Mutating a helical minibinder against a Morganellaceae phage protein

The starting design was a 75-residue helical minibinder that lay against a phage protein from Morganellaceae, with its third helix in the middle of the interface.

Target sequence: MINNSFHLTQIIASVWGDPSDITDAIWQAGYRKPERGEKEIAALTIDIMEGVPDIVPYNLRPKNLDDILSWELNDIIFDATWSDKVTPAGVAKIILENGYQKGGE

Starting binder: MSIEEAFRKAKKEFPETQNKLLELIEEALKEWRKTKSEKVKKRLKFLMKWFLKIYPYYPSDEFREVLKEIMKEIQ

Predicted starting complex, target first:
Amino acid sequence: MINNSFHLTQIIASVWGDPSDITDAIWQAGYRKPERGEKEIAALTIDIMEGVPDIVPYNLRPKNLDDILSWELNDIIFDATWSDKVTPAGVAKIILENGYQKGGE
Amino acid sequence: MSIEEAFRKAKKEFPETQNKLLELIEEALKEWRKTKSEKVKKRLKFLMKWFLKIYPYYPSDEFREVLKEIMKEIQ
Repeated sequence: MINNSFHLTQIIASVWGDPSDITDAIWQAGYRKPERGEKEIAALTIDIMEGVPDIVPYNLRPKNLDDILSWELNDIIFDATWSDKVTPAGVAKIILENGYQKGGE
Repeated sequence: MSIEEAFRKAKKEFPETQNKLLELIEEALKEWRKTKSEKVKKRLKFLMKWFLKIYPYYPSDEFREVLKEIMKEIQ
């Protein structure tokens, strides 16, 4: 069995720091949440876009589906990384528990 | 240093956009403390996330500890 927990832990450890950097590395490694229904995506898009504060410059706002889906991952990582006891392995476990896996394989 | 004092100090350091986000974060934290609403907690986390995304440099260690204290408080 391929150990995605180990692979993901190594990625996270290599860029440990800013949640956005961690998100980008994981996204670029191909981790995705599979089986995204059209209604689910629409609800997620509305939830994220309605929450964007008015002060946020338009050029920084989500623009496409990838932005929305990676925002979802970034939110999970943001929540996971604020404890003094958090580790790359712990973050990896949380990501996998949320259903992320390498896409298409 | 209290969260309120830390925010006042930080507002003098940040560009107008980040400063306005800090005001929204303060308001959301006050509301969460009064209501313990999950909707308000979600908004507070969302605002903090946006503050960090548009900050050109990572916050100082001192301010980062303030953000950690907020996250611990609201779980």

On helix 3, the binder's F46 and W50 rested against target P53, W71 and nearby residues, while its K42, K45 and K49 formed salt bridges with target D47, D79 and D75, respectively. Helix 2 covered the target loop carrying P53 and I55, and helix 4 reached the target's F78 and W82. All structures and effects on binding here were computed, not measured. Each trial mutated the incumbent, meaning the best binder up to that point.

Trial 1, L24Q, left predicted binding about the same and was not kept. The leucine on helix 2 had made no consistent contact, and the glutamine only grazed target P53 and D54. Elsewhere, binder R43 gained a hydrogen bond to the backbone of target G51, without evident benefit.

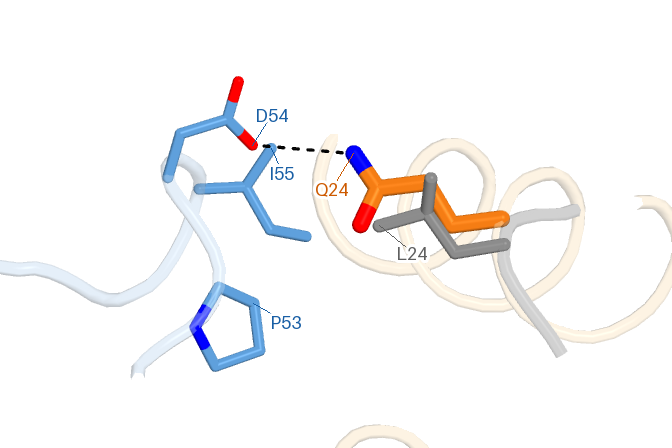
L24Q beside target P53, D54 and I55, with the old side chain gray, the new one orange and target residues blue. The close-ups each come from a single predicted structure, whose polar contacts are dashed; only those that persist from model to model count as bonds in the text.

Trial 2 paired K20Y with M71V and came out level in the prediction, so the starting design stayed. Tyrosine lay against target I55 as lysine had, and valine retained methionine's contacts with target F78 and W82. Quite different side chains could apparently supply this nonpolar packing.

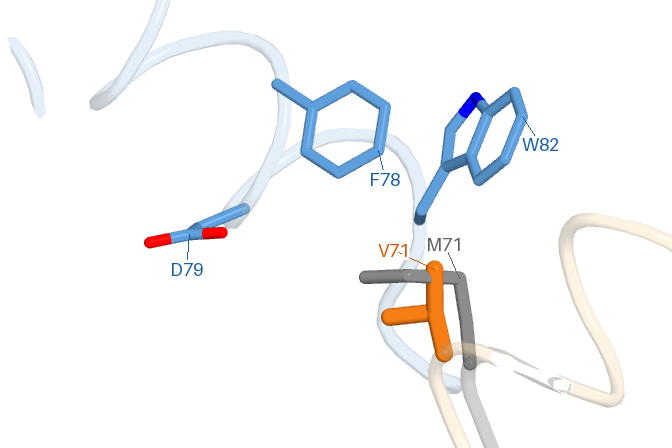
M71V with target F78, D79 and W82.

Y58F, in trial 3, was equivalent by the score and was set aside. Removing the hydroxyl from this binder loop residue ended a marginal contact with target D18, which had probably contributed little.

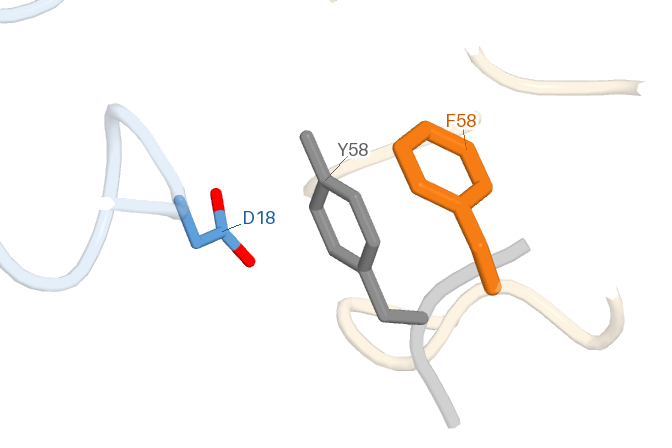
Y58F with target D18.

Trial 4 introduced K49A, and predicted affinity rose. The lysine had formed a salt bridge with target D75, hydrogen bonded to the backbone of target W71, and lain along W71, N74, D75 and F78. Alanine kept only the contacts with the two aromatics. Meanwhile, binder M48 gained target F78 and binder I54 lost target L60. A small nonpolar group may suit this spot because confining a lysine and stripping away its water can cost more than its polar bonds repay. This variant became the incumbent.

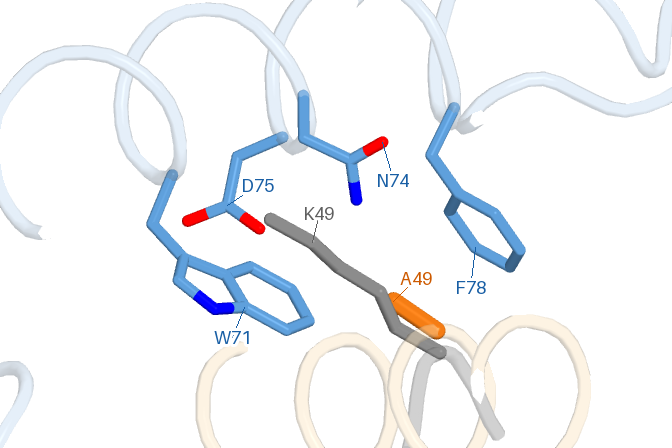
K49A among target W71, N74, D75 and F78.

With L24Y and I54K, trial 5 came out far behind in the prediction and was dropped. Binder L24 had brushed target P53, and binder I54 had rested on target V56. The variant could not be placed reliably, so its contacts are unknown. Either a bulky ring by the target loop or a charge by a hydrophobic patch could have been responsible.

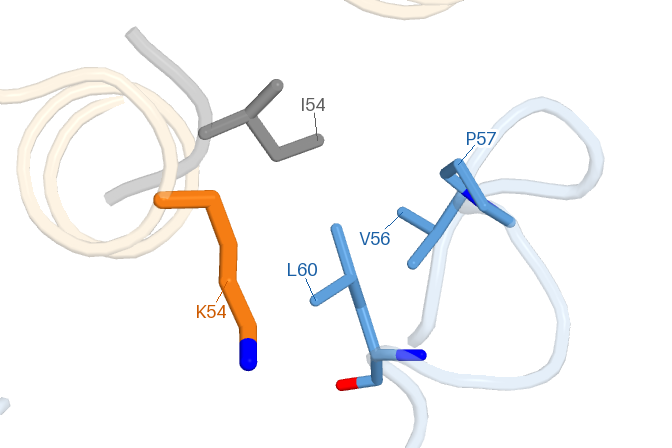
I54K overlaid on the incumbent's pose, with target V56, P57 and L60.

Trial 6 combined K20L and M48R, which were predicted to impair binding severely and were discarded. The original side chains had touched target I55 and F78, respectively, but no trustworthy arrangement emerged for the variant. Putting a charge in place of methionine beside the phenylalanine was a plausible cause, although this pair could not establish it.

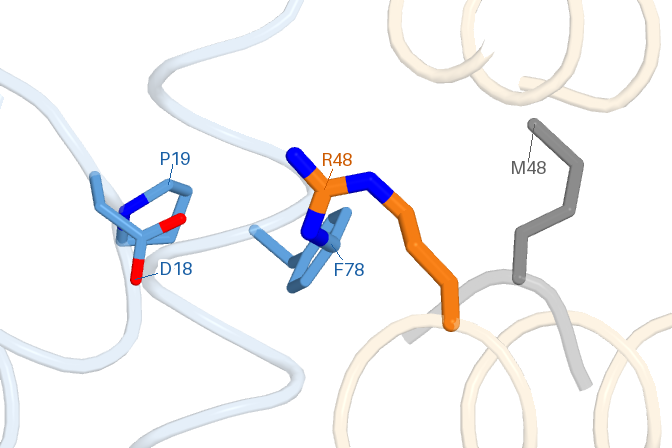
M48R with target D18, P19 and F78.

In trial 7, L21Q made no appreciable difference to predicted affinity, and leucine stayed. Glutamine lay against the same target residues, P53 and I55, suggesting that this site could accommodate a polar group of similar size.

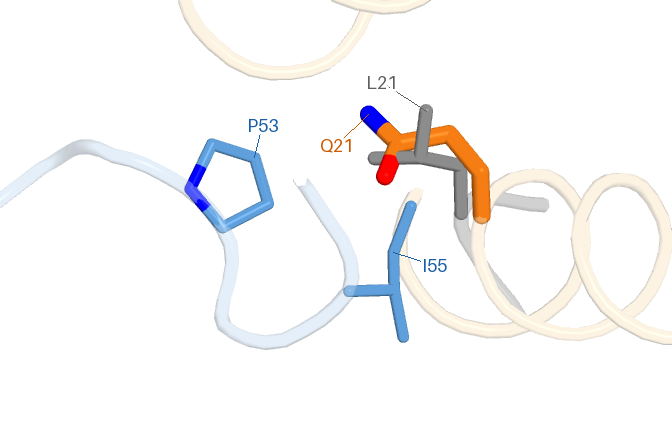
L21Q beside target P53 and I55.

The K45Y variant of trial 8 was expected to be a much weaker binder and was not retained. Lysine had both packed against target D79 and paired with its charge, whereas the tyrosine variant had no dependable placement. A neutral ring cannot replace that salt bridge, so the lost charge, the added bulk or both probably mattered.

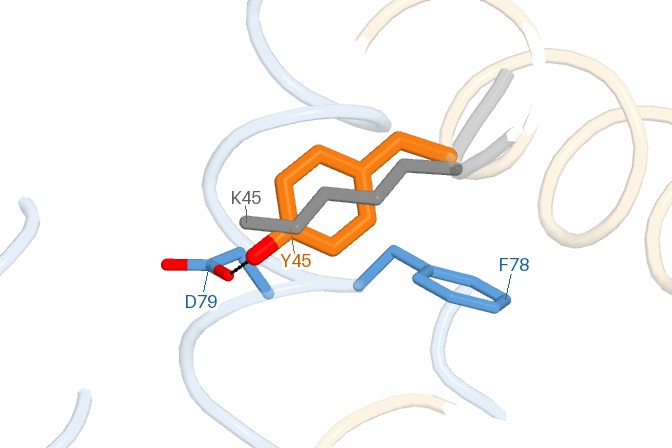
K45Y with target F78 and D79.

Trial 9, L52I with K68R, roughly tied with the incumbent by the score and did not replace it. Isoleucine kept leucine's contact with target W82 but lost target F78. Arginine stayed against W82 and added a hydrogen bond to the backbone of target T81. The loss and gain may have cancelled, or both may have been minor.

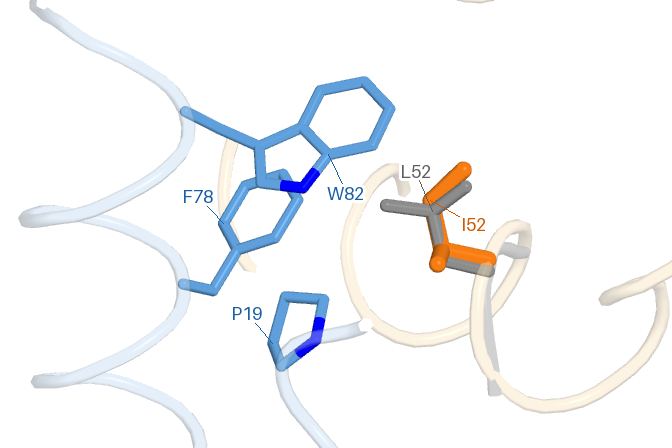
L52I with target P19, F78 and W82.

Predicted affinity held steady with K20R and F46V in trial 10, and neither was kept. Arginine preserved the contact with target I55. Phenylalanine had reached target I48, G51 and W71, while valine reached only G51. Binder R43 gained a hydrogen bond to the G51 backbone, and binder I54 regained target L60. The large ring thus seemed dispensable, perhaps because other contacts compensated.

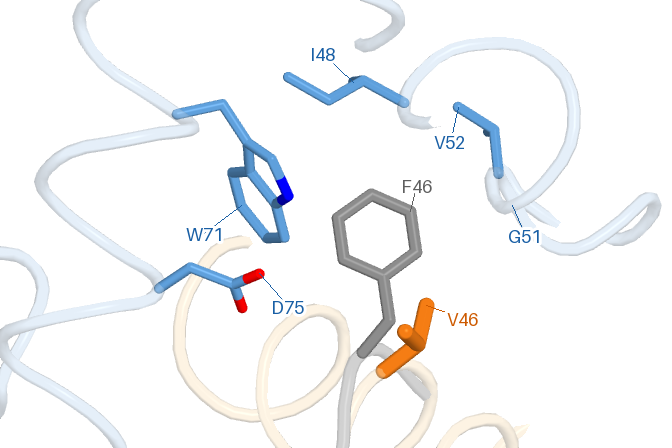
F46V among target I48, G51, V52, W71 and D75.

Trial 11 brought L24Q together with F46D and came out ahead in the prediction, becoming the incumbent. Where leucine had skimmed target P53, glutamine now hydrogen bonded to target D54. Aspartate kept only target G51 from the ring's contacts and sat near target D75, an ordinarily unfavorable meeting of like charges. Binder I54 also picked up target L60. The hydrogen bond is an attractive explanation, but L24Q alone had been neutral in the starting design, so the credit belongs to the pair.

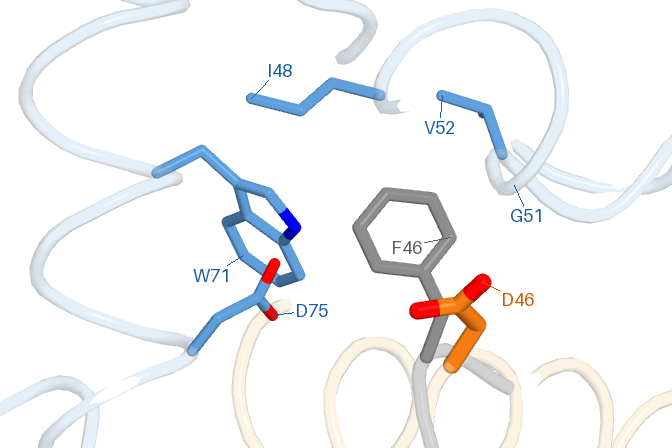
F46D among target I48, G51, V52, W71 and D75.

Trial 12 tested M48R alone, and predicted affinity fell sharply, so methionine stayed. Arginine traded packing against target F78 for a salt bridge with target D79. At the same time, binder M71 lost target F78 and W82, and binder R64 lost a salt bridge with target D18, though binder W50 gained target L60. The new ion pair apparently could not make up for loosening helix 4 from the target. This also made M48R the likelier culprit in trial 6.

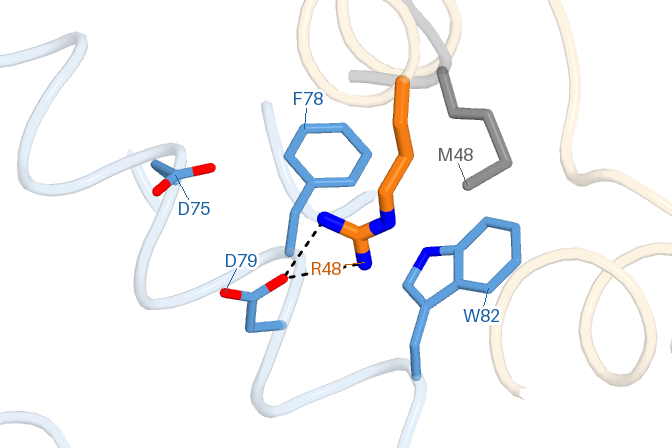
M48R with target D75, F78, D79 and W82.

L47R, in trial 13, was neither superior nor inferior by the score and was left out. Arginine leaned on target P53 just as leucine had, presumably using the hydrocarbon portion of its side chain.

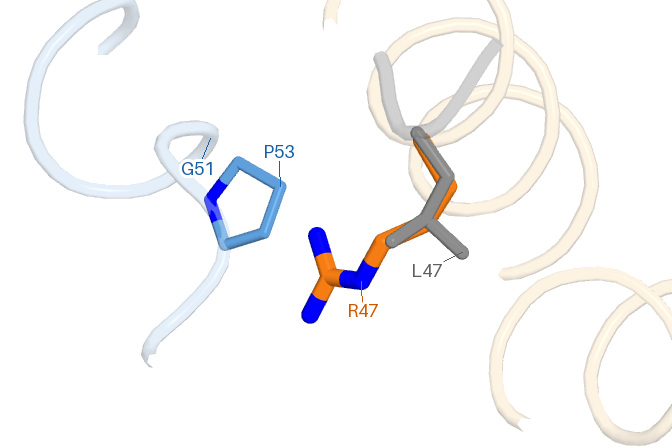
L47R beside target G51 and P53.

Trial 14 made D46I and M48H, a combination that was far inferior by the score and went no further. Isoleucine removed the like charge near target D75 but scarcely reached target G51. Histidine touched target F78, as methionine had, and added target W82. These contacts do not readily explain so large a drop. It fit a sensitivity at binder position 48, though D46I could have contributed.

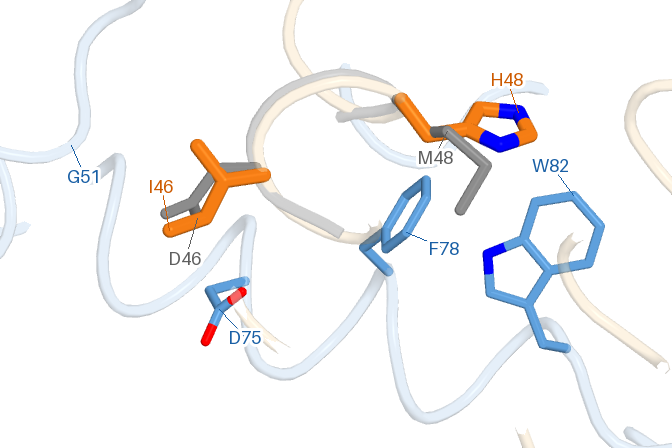
M48H and D46I with target G51, D75, F78 and W82.

In trial 15, P59M and L67I were predicted to improve binding, and both were carried forward. Binder position 59, in a loop, had no lasting target contact with either residue. On helix 4, isoleucine reached both target F78 and W82 where leucine had met only W82, while binder M48 lost its contact with F78. The branched side chain may have fitted the aromatic pair better, but removing proline could also have let the loop settle differently.

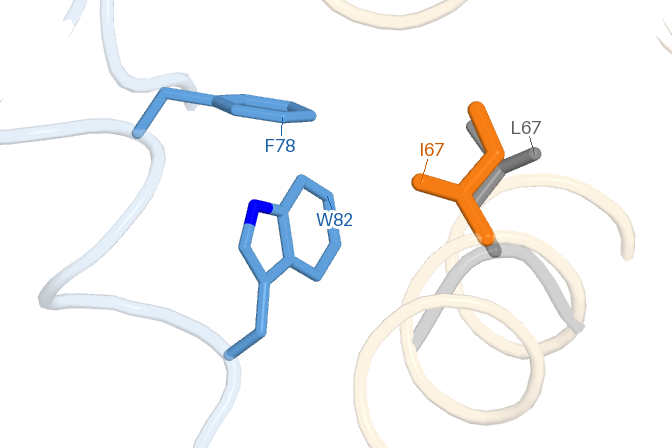
L67I with target F78 and W82.

Trial 16, M71W, came out behind in the prediction, leaving the incumbent in place. The new tryptophan kept methionine's contacts with target F78 and W82 and added target D79, and binder I54 gained target V56. The extra contacts do not account for the decline. Possibly a rigid, bulky ring adapted to this surface less easily than methionine or the valine tolerated earlier.

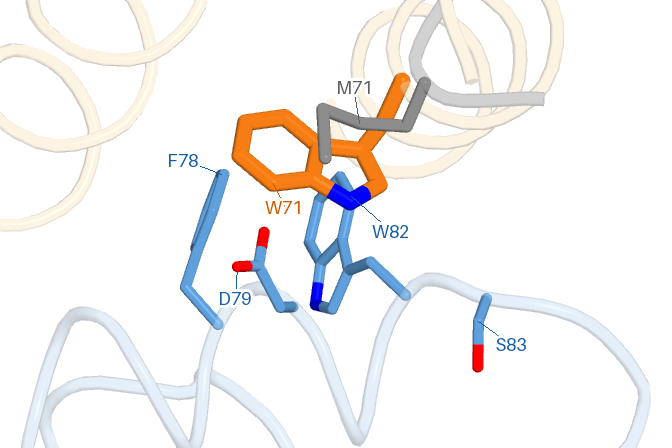
Binder M71W with target F78, D79, W82 and S83.

Trial 17 joined L21F to F63M, giving what was expected to be a stronger binder and a new incumbent. Phenylalanine covered target P53 and I55 as leucine had, while binder position 63 made no regular target contact before or after. Binder Q24 gained target I55, and binder I54 gained target V56. A ring may cover the target's proline more fully than leucine or glutamine, although an indirect effect of F63M within the binder could not be excluded.

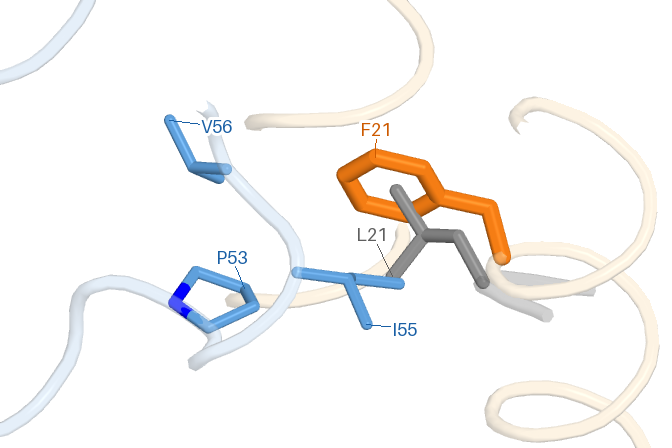
L21F beside target P53, I55 and V56.

With I25Q and K53R, trial 18 left predicted affinity essentially unchanged, and the incumbent stood. Binder position 25 had no persistent contact in either form. Arginine kept lysine's packing against target W71, reached target S20 and formed a salt bridge with target D24, while binder F21 gained target V56. The added ion pair may have only repaid the cost of displacing water.

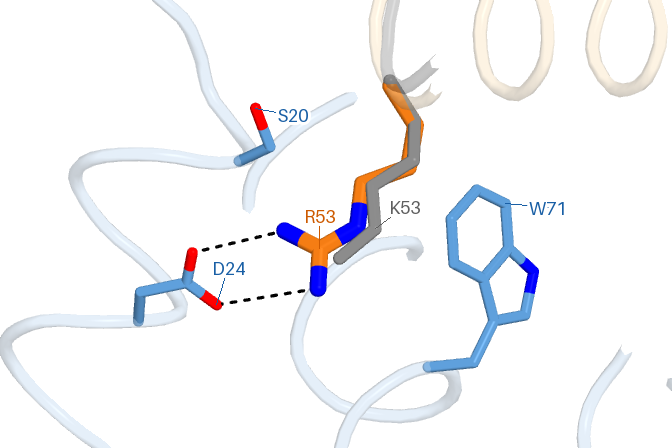
K53R with target S20, D24 and W71.

The best design overall came from trial 17 and carried L21F, L24Q, F46D, K49A, P59M, F63M and L67I. It came out far ahead of the starting design in the prediction, with a confidently modelled interface.

Final binder: MSIEEAFRKAKKEFPETQNKFLEQIEEALKEWRKTKSEKVKKRLKDLMAWFLKIYPYYMSDEMREVIKEIMKEIQ

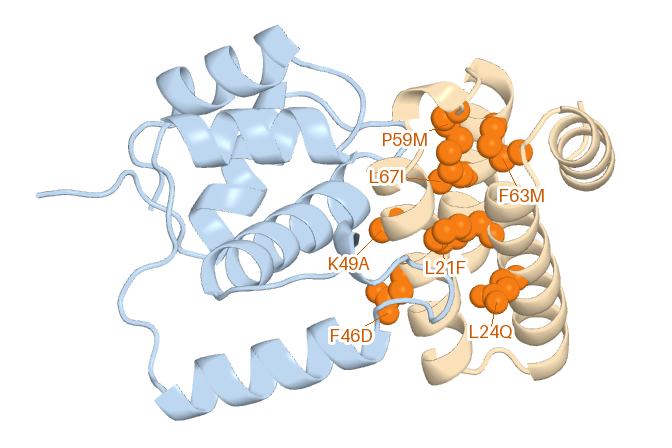
The whole final complex, with the target pale blue, the binder pale orange and side chains that differ from the start as orange spheres.

For this target, the predictions favor nonpolar packing on two patches, supported by polar partners for the acidic residues. At the target's aromatic patch of W71, F78 and W82, they favor a small alanine at binder position 49, the only gain traced to a single mutation, with hydrophobic binder residues L52, I67 and M71 nearby. Along the target stretch from V52 to P62, the packing comes mainly from binder F21, L47, W50 and I54, and binder Q24 offers a hydrogen bond to target D54. Binder position 46 does not need a ring. The binder's F21, Q24, D46 and I67 all arrived in double mutations, and its W50 was never varied, so their individual worth is uncertain.

The favored design also sets binder K42, K45, R64 and K72 opposite target D47, D79, D18 and D84, respectively, although only K45 was tested. The predictions argue against tyrosine at binder position 45, arginine at 48 and tryptophan at 71, and against the pairs L24Y with I54K and D46I with M48H. They favor keeping methionine at 48, and give no reason to add a salt bridge at the expense of packing against the target's aromatic rings.